# Mutating a minibinder against a DUF736 domain-containing protein

The target is a DUF736 domain-containing protein.

Target sequence: MIRLGTFTRTTNGFFGQITTFLMEDDLSILPIEDPATENTPDYRVLRGLEDDAIQVGCAWARQGERIGLWLAVMIDDPLFARPLRARLLPDRDEHDTFHLVWNRPRTPS

Starting minibinder: LFEAYMKILRRMDRFLKEQTETGNAAKDLVEWMQENLEHSEKQAKLMKNKKEKKELLKAIKKHKVVVNAEMAKVLARMAAGEDEDDDEEEALLN

The two are predicted to dock like this:
Amino acid sequence: MIRLGTFTRTTNGFFGQITTFLMEDDLSILPIEDPATENTPDYRVLRGLEDDAIQVGCAWARQGERIGLWLAVMIDDPLFARPLRARLLPDRDEHDTFHLVWNRPRTPS
Amino acid sequence: LFEAYMKILRRMDRFLKEQTETGNAAKDLVEWMQENLEHSEKQAKLMKNKKEKKELLKAIKKHKVVVNAEMAKVLARMAAGEDEDDDEEEALLN
């Protein structure tokens, strides 16, 4: 399990920092109000603060049986070999704390 | 673009130092770094500024040696020791 950062859930979205060898920035994960289709992302991922914010990715809401809400996060940049895929998972004890975790998908055997 | 790639290389050194995991997680991290070094090399070869291109390619080659040596250490530990299982992550999602 590779940990990429810690985020705080608010009424306006999720806010925190990402720290990897590819990116070290403040991120905002903000809801998209009017999704066009069922496969449309539920959130946009922004890098930077307010007026300087740049969209770098998106996220989809998921519902786990035991953990409840979590996000499937995708971030891309020309510097990356492939899109960075991660999971935003709720903290076990703190309601509004979420952890961004990167893992390579397992190869089916 | 040059400065962005140089930042990645510096962060790789720091990230390797801070990550002490073993087994499949350690292997996955080093593979992730190797993949991005290959990508960075491909992109560096397309650069127009010849001085920056040469300097960046030299730095990438140096970091490939370091990351490949770390992979060899990780693989040796896995062959000599017990493999880790990621059941904890599956439990969190189920």
């Amino acid at each position: 399990m590779i940990r990429l950062g810690t985020f705080t859930r608010t009424t306006n979205g999720f806010f925190g920092q990402i720290t990897t060898f590819l990116m070290e920035d403040d991120l905002s994960i903000l809801p998209i109000e009017d999704p066009a289709t069922e496969n449309t992302p539920d959130y946009r991922v922004l890098r930077g603060l307010e007026d300087d914010a740049i969209q770098v990715g998106c996220a989809w809401a998921r519902q786990g049986e035991r953990i409840g809400l979590w996000l499937a996060v995708m971030i891309d940049d020309p510097l990356f070999a492939r899109p960075l895929r991660a999971r935003l998972l709720p903290d076990r004890d703190e309601h509004d704390t979420f952890h961004l975790v990167w893992n390579r998908p397992r190869t089916p055997s | 673009l040059f400065e962005a790639y140089m930042k990645i290389l510096r962060r790789m050194d720091r990230f390797l130092k801070e990550q002490t995991e073993t087994g499949n997680a350690a292997k996955d991290l080093v593979e992730w770094m190797q993949e991005n070094l290959e990508h960075s090399e491909k992109q560096a070869k397309l650069m127009k500024n010849k001085k920056e291109k040469k300097e960046l390619l030299k730095a990438i080659k140096k970091h490939k040696v370091v990351v490949n040596a770390e992979m060899a250490k990780v693989l040796a530990r896995m062959a000599a020791g017990e493999d880790e299982d990621d059941d904890e992550e599956e439990a969190l999602l189920n």

All structures and binding effects here are computed, not measured, and may be mistaken.

## R14K and N36S

Carrying R14K in helix 1 and N36S in helix 2, the modelled complex appears about as stable as the starting design, which remains the baseline. Lys14 keeps the positive charge and the salt bridge to target Glu24. The shorter Ser36 still touches target Phe21 but gives up Leu22 and a hydrogen bond to the Ala81 backbone, at no apparent net cost.

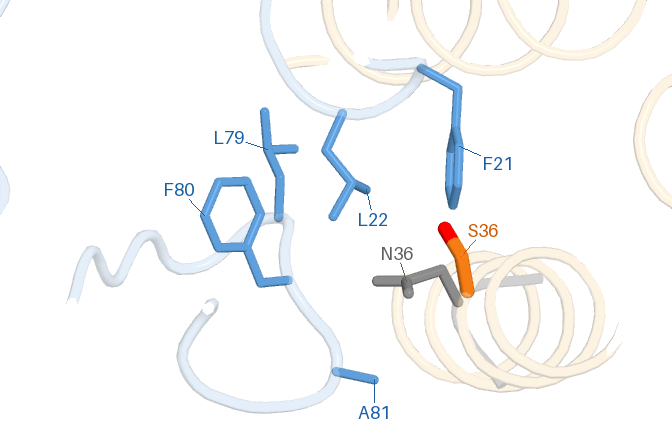
N36S beside target Phe21, Leu22 and Ala81, with the old side chain gray, the new one orange and target residues blue. Here and below, any dashes link polar atoms that lie close in one sampled model; only those that persist from model to model count as bonds in the text.

## M12W and E35D

With M12W and E35D included, the binder is predicted to underperform the baseline. In helix 1, Trp12 rests on target Phe21 as methionine did. In helix 2, Asp35 keeps the salt bridge to target Arg82 but no longer reaches Ala81. Either the added bulk or the shorter acid could be responsible.

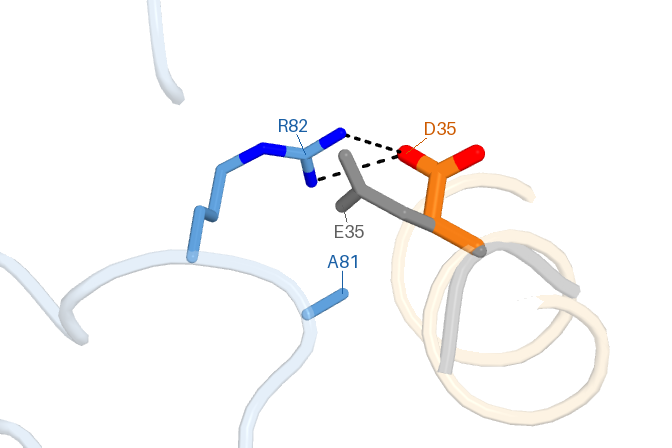
E35D with target Ala81 and Arg82.

## R14N and E35Q

Against the baseline, R14N with E35Q likely loses on predicted binding. Both mutations swap a charge for a neutral amide, removing the salt bridges to target Glu24 and Arg82, respectively. Binder Arg11 also loses its hydrogen bond to the target's Phe21 backbone. Lost charge pairing is a plausible cause, though the two bridges need not matter equally.

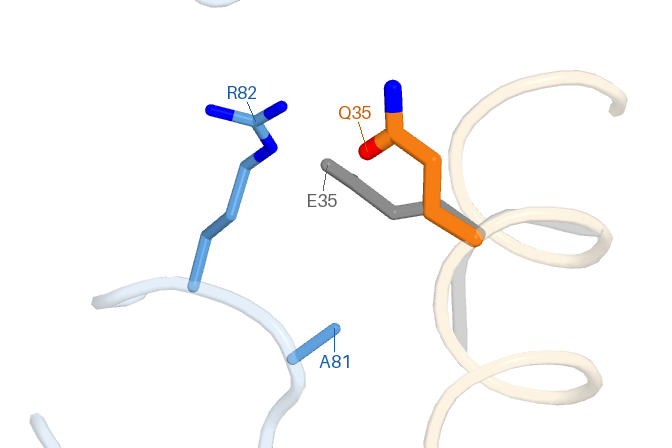
E35Q with target Ala81 and Arg82.

## E21Q and E88P

If E21Q and E88P are introduced, the predicted verdict is improvement, and this candidate becomes the baseline. In a binder loop, Glu21 only grazed target Met1, whereas Gln21 hydrogen-bonds to its backbone, perhaps because an amide can donate a bond where a carboxylate cannot. Position 88 in helix 4 has no lasting contact before or after. Binder Glu31 also gains contact with target Arg104.

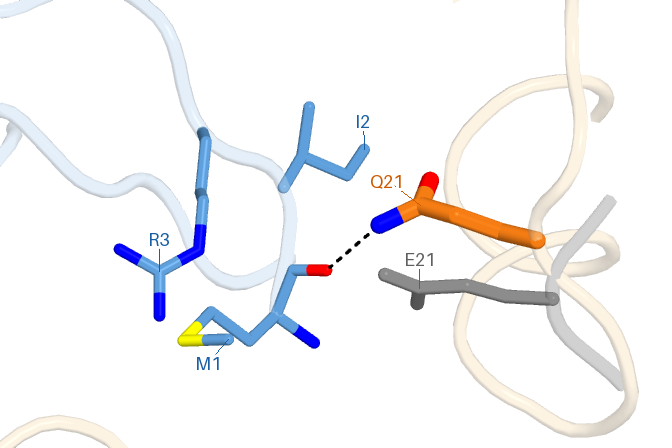
E21Q beside target Met1, Ile2 and Arg3.

## R14L and L29A

Carrying R14L and L29A, the modelled complex appears less stable than the baseline. Leu14 cannot form the salt bridge to target Glu24, and Ala29 in helix 2 touches target Ile2 but no longer Phe21. Binder Ile8, Arg11 and Phe15 each shed a contact too, so the cost may lie in a general loosening of helix 1.

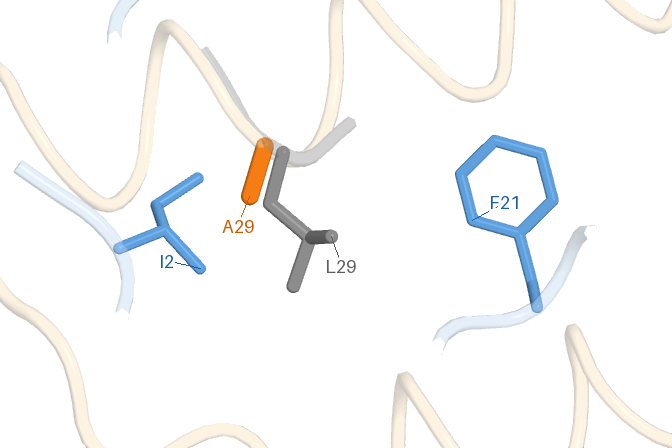
L29A with target Ile2 and Phe21.

## D28Y and H39M

As long as D28Y and H39M are included in helix 2, the binder is expected to fall far short of the baseline. Tyr28 touches target Trp102 and Arg104 as aspartate did, but offers the arginine no opposite charge, and binder Glu31 loses that contact. Met39 lies against target Leu79, Phe80 and Ala81 without histidine's hydrogen bonds to the Pro78 and Phe80 backbone. Packing may be a poor substitute for these polar interactions.

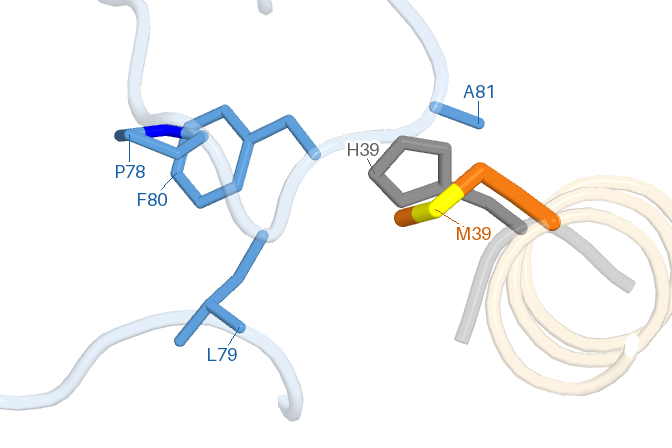
H39M along target Pro78 to Ala81.

## R11W and D28E

Against the baseline, R11W with D28E likely loses heavily on predicted binding. Arg11 in helix 1 had hydrogen-bonded to the backbone of target Phe21 and Leu22, while Asp28 lay against target Trp102 and Arg104. This candidate cannot be placed reliably on the target, so there are no new contacts to explain the drop.

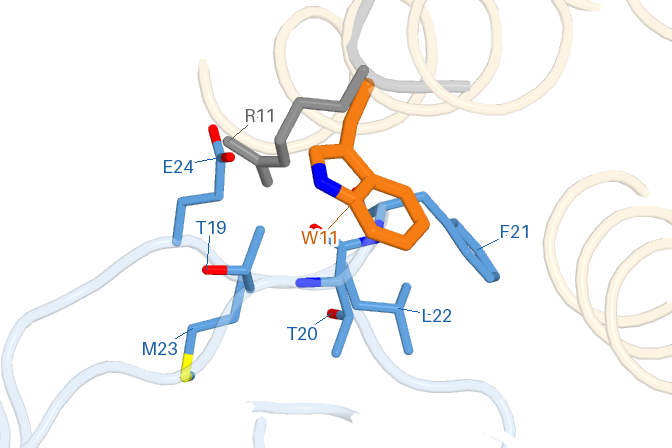
R11W laid onto the earlier design's pose, beside target Thr19 to Glu24.

## F15D and L29N

If F15D and L29N are introduced, the predicted verdict is little change, and the baseline stays. In helix 1, Asp15 trades the ring's packing on target Thr19, Thr20 and Phe21 for a hydrogen bond to the Phe21 backbone. Asn29 keeps only target Ile2. Binder Arg11 gains a salt bridge to target Glu24 but loses its bond to Leu22. The polar gains may offset the losses.

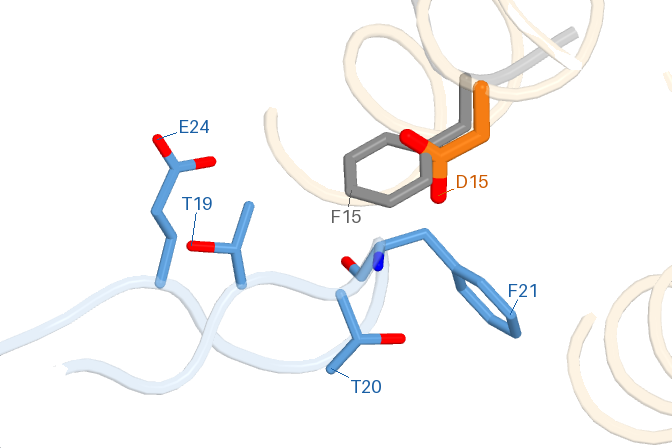
F15D with target Thr19, Thr20, Phe21 and Glu24.

## N36Q and V66A

Carrying N36Q and V66A, the modelled complex appears about as stable as the baseline, so neither is kept. The longer Gln36 adds contact with target Phe80 and a bond to the Ala81 backbone, while position 66 in helix 3 stays off the interface. Binder Glu90 gains a salt bridge to target Arg87 as binder Glu31 loses one to Arg104, so the changes may cancel.

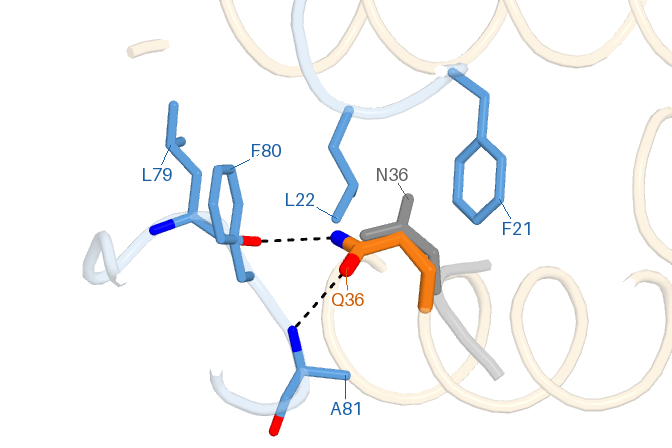
N36Q among target Phe21, Leu22 and Leu79 to Ala81.

## D28F and H39M

With D28F and H39M included, the binder is predicted to underperform the baseline by a wide margin. Phe28 keeps target Trp102, but both it and binder Glu31 lose Arg104. Met39 touches only target Ala81, with histidine's backbone bonds gone. Since H39M again comes with an aromatic at position 28, their effects cannot be separated.

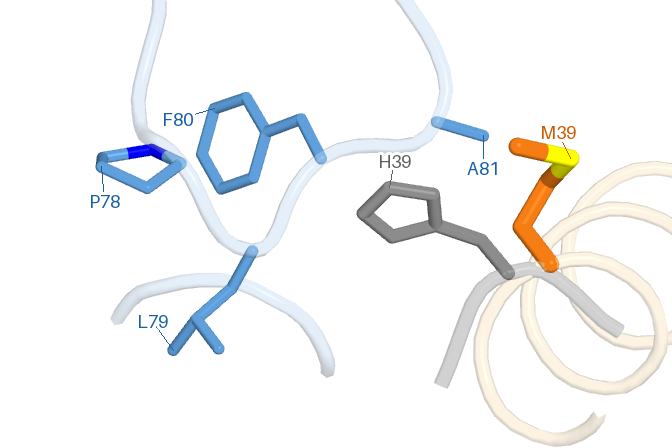
H39M beside target Pro78, Leu79, Phe80 and Ala81.

## E90H and L92F

Against the baseline, E90H with L92F likely ties on predicted binding, and neither helix 4 mutation is retained. Position 90 has no persistent contact either way. Phe92 reaches target Met1, Leu89 and Val101 where leucine had no steady partner, yet the extra hydrophobic contact brings no clear gain.

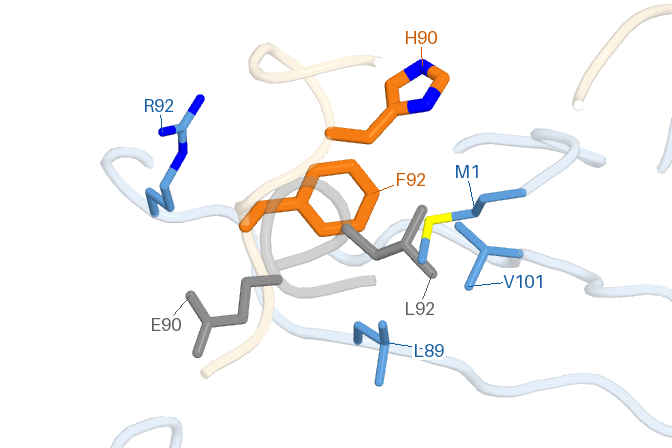
L92F and E90H near target Met1, Leu89, Arg92 and Val101, with the old binder laid onto the new pose.

## Q21Y and H39Y

If Q21Y and H39Y are introduced, the predicted verdict is stronger binding, and both join the baseline. Tyr21 exchanges the bond to target Met1 for one to the Arg3 backbone and packs against Ile2. Tyr39 keeps the bond to target Pro78, loses the one to Phe80 and adds packing on Leu79. Tyrosine's pairing of a ring with a hydrogen-bonding tip may suit either site or both.

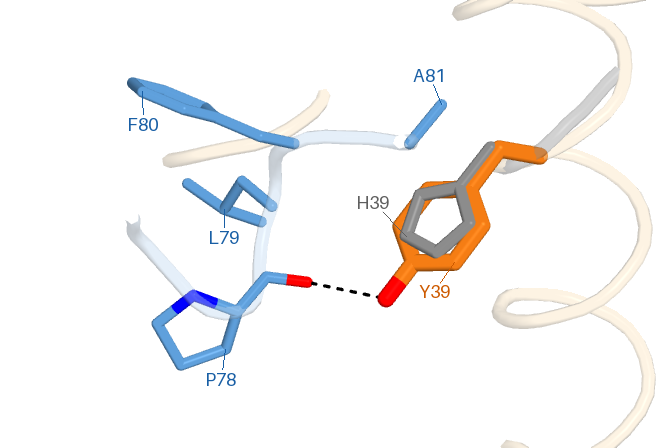
H39Y along target Pro78 to Ala81.

## F15Q and N36S

Carrying F15Q and N36S, the modelled complex appears more stable than the baseline and replaces it. Gln15 swaps packing on target Thr19 and Thr20 for a hydrogen bond to the Phe21 backbone, while Ser36 again keeps only Phe21. Farther off, binder Leu92 moves from target Leu89 to Arg3, and binder Asn94 gains a backbone bond to target Arg92. The earlier tie involving N36S hints that Gln15 helps, but that was a different background.

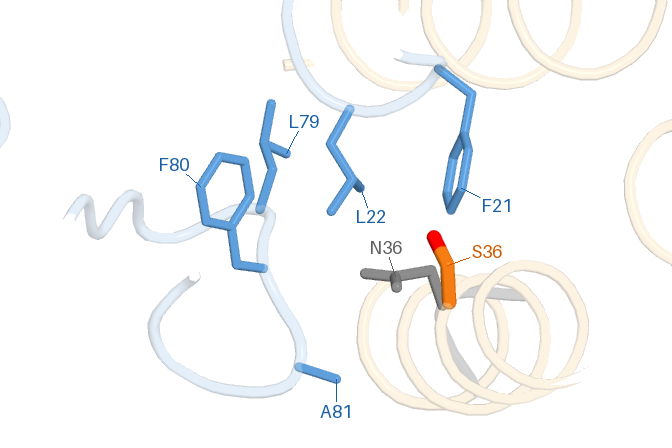
N36S among target Phe21, Leu22 and Leu79 to Ala81.

## I8M and Y21W

As long as I8M and Y21W are included, the binder is expected to trail far behind the baseline. Met8 in helix 1 adds target Phe21 to its contacts with Leu22 and Leu79, but Trp21 loses tyrosine's hold on target Ile2 and Arg3. The whole binder shifts, suggesting that one or both new shapes fit poorly.

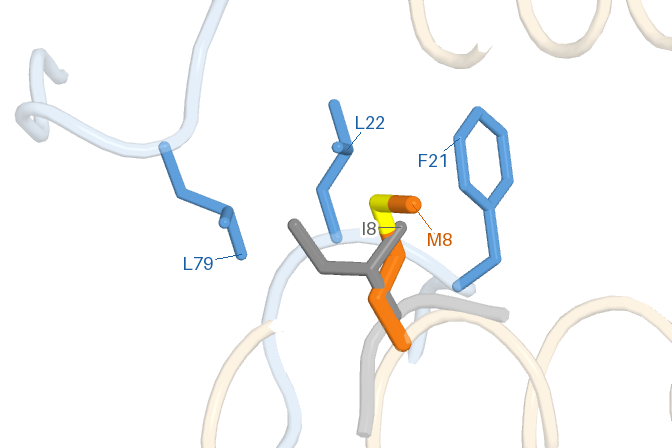
I8M with target Phe21, Leu22 and Leu79.

## I8L and Y21F

Against the baseline, I8L with Y21F likely loses on predicted binding. Leu8 keeps target Leu79 but trades Leu22 for Phe21. The binder's new phenylalanine still rests on target Ile2, yet has no hydroxyl to bond to the Arg3 backbone. That missing bond is a plausible cause, as is the altered branching at position 8.

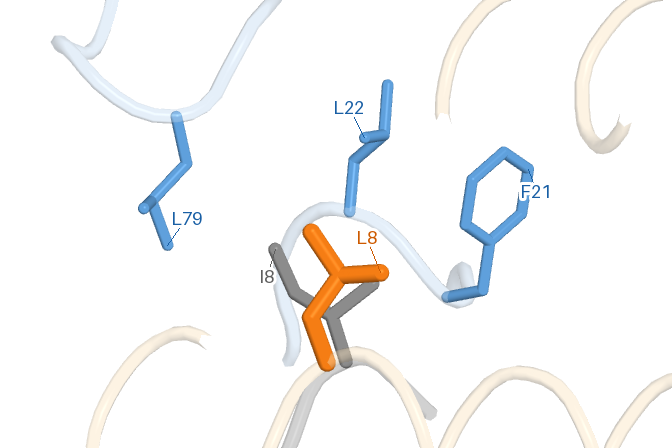
I8L with target Phe21, Leu22 and Leu79.

## W32I and N94Y

If W32I and N94Y are introduced, the predicted verdict is severe impairment. Trp32 in helix 2 spans target Leu4, Thr20, Phe21, Leu22, Leu84 and Trp102, while isoleucine reaches only Phe21 and Trp102. At the binder's tail, Tyr94 loses the backbone bond to target Arg92 and merely brushes the surface. Underfilling the hydrophobic patch seems the likelier cause, though it is not tested alone.

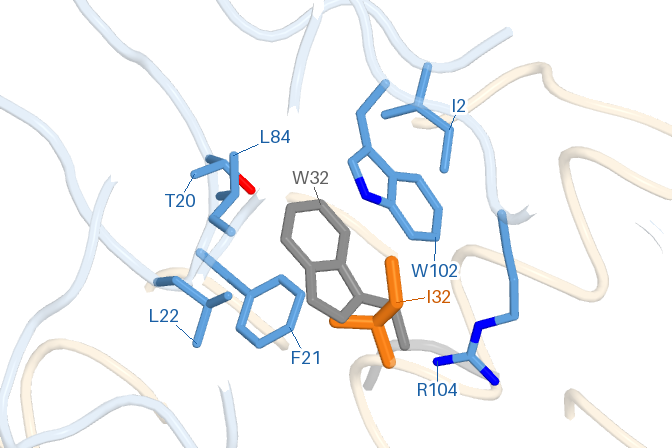
W32I among target Thr20, Phe21, Leu22, Leu84 and Trp102.

## R11N and S36W

Carrying R11N and S36W, the modelled complex appears about as stable as the baseline, which stands. Asn11 still touches target Phe21 but loses Glu24 and arginine's backbone bonds to Phe21 and Leu22. Trp36 adds packing on target Leu22 and a bond to the Leu79 backbone, possibly making up the difference.

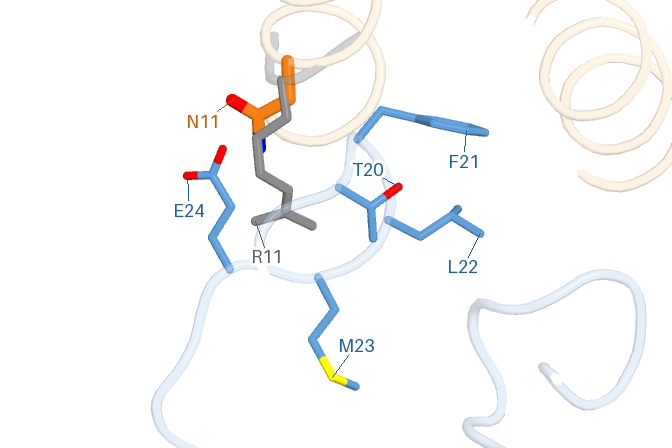
R11N beside target Thr20 to Glu24.

## R14K and Q15E

With R14K and Q15E included, the binder is predicted to track the baseline closely, and neither is adopted. Glu15 preserves the hydrogen bond to the target's Phe21 backbone. This time Lys14 makes no salt bridge to target Glu24, suggesting that this pairing is dispensable here.

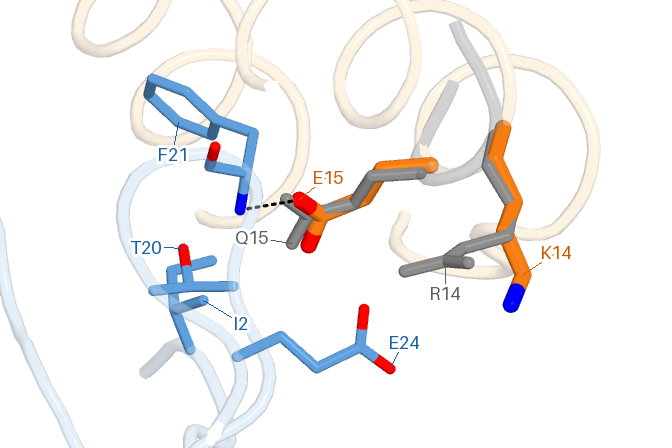
Q15E and R14K with target Ile2, Thr20, Phe21 and Glu24.

## The final design

The best design overall is the candidate that added F15Q and N36S. Relative to the start it carries F15Q, E21Y (by way of glutamine), N36S, H39Y and E88P. It is predicted to bind far better than the starting design, with a confidently modelled interface.

Final sequence: LFEAYMKILRRMDRQLKEQTYTGNAAKDLVEWMQESLEYSEKQAKLMKNKKEKKELLKAIKKHKVVVNAEMAKVLARMAAGEDEDDDPEEALLN

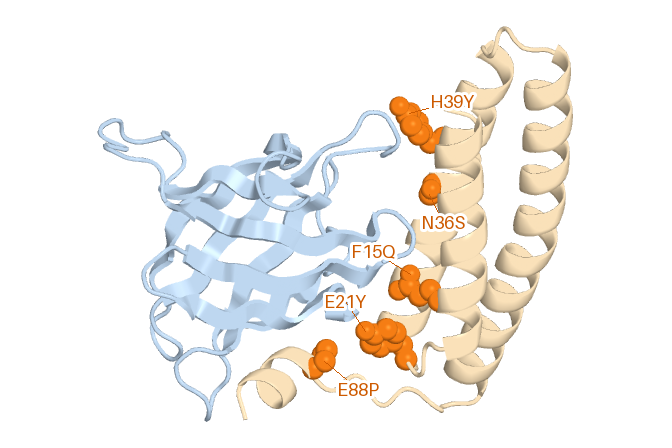
The final complex, with the target pale blue, the binder pale orange and side chains that differ from the start as orange spheres.

## What this target wants from a binder

The predictions favor a hydrophobic center: a large aromatic, Trp32, across the target patch around Phe21, Leu22 and Trp102, supported by Ile8 against target Leu22 and Leu79. Around it, they favor side chains that hydrogen-bond to the target's backbone: Tyr21 to Arg3, Tyr39 to Pro78, and a polar residue such as Gln15 to Phe21. They also favor keeping the acids Asp28 and Glu35 beside target Arg104 and Arg82. Binder position 36 is more forgiving, accepting residues from serine to tryptophan, and lysine can stand in for Arg14.

The largest predicted losses accompany shrinking Trp32, replacing Asp28, placing methionine at binder position 8 or 39, or placing tryptophan at 11 or 21. Every mutation comes in a pair, so individual blame is an inference. Still, the predictions favor avoiding these swaps, and adding bulk at the edges mainly where the side chain can also make a hydrogen bond.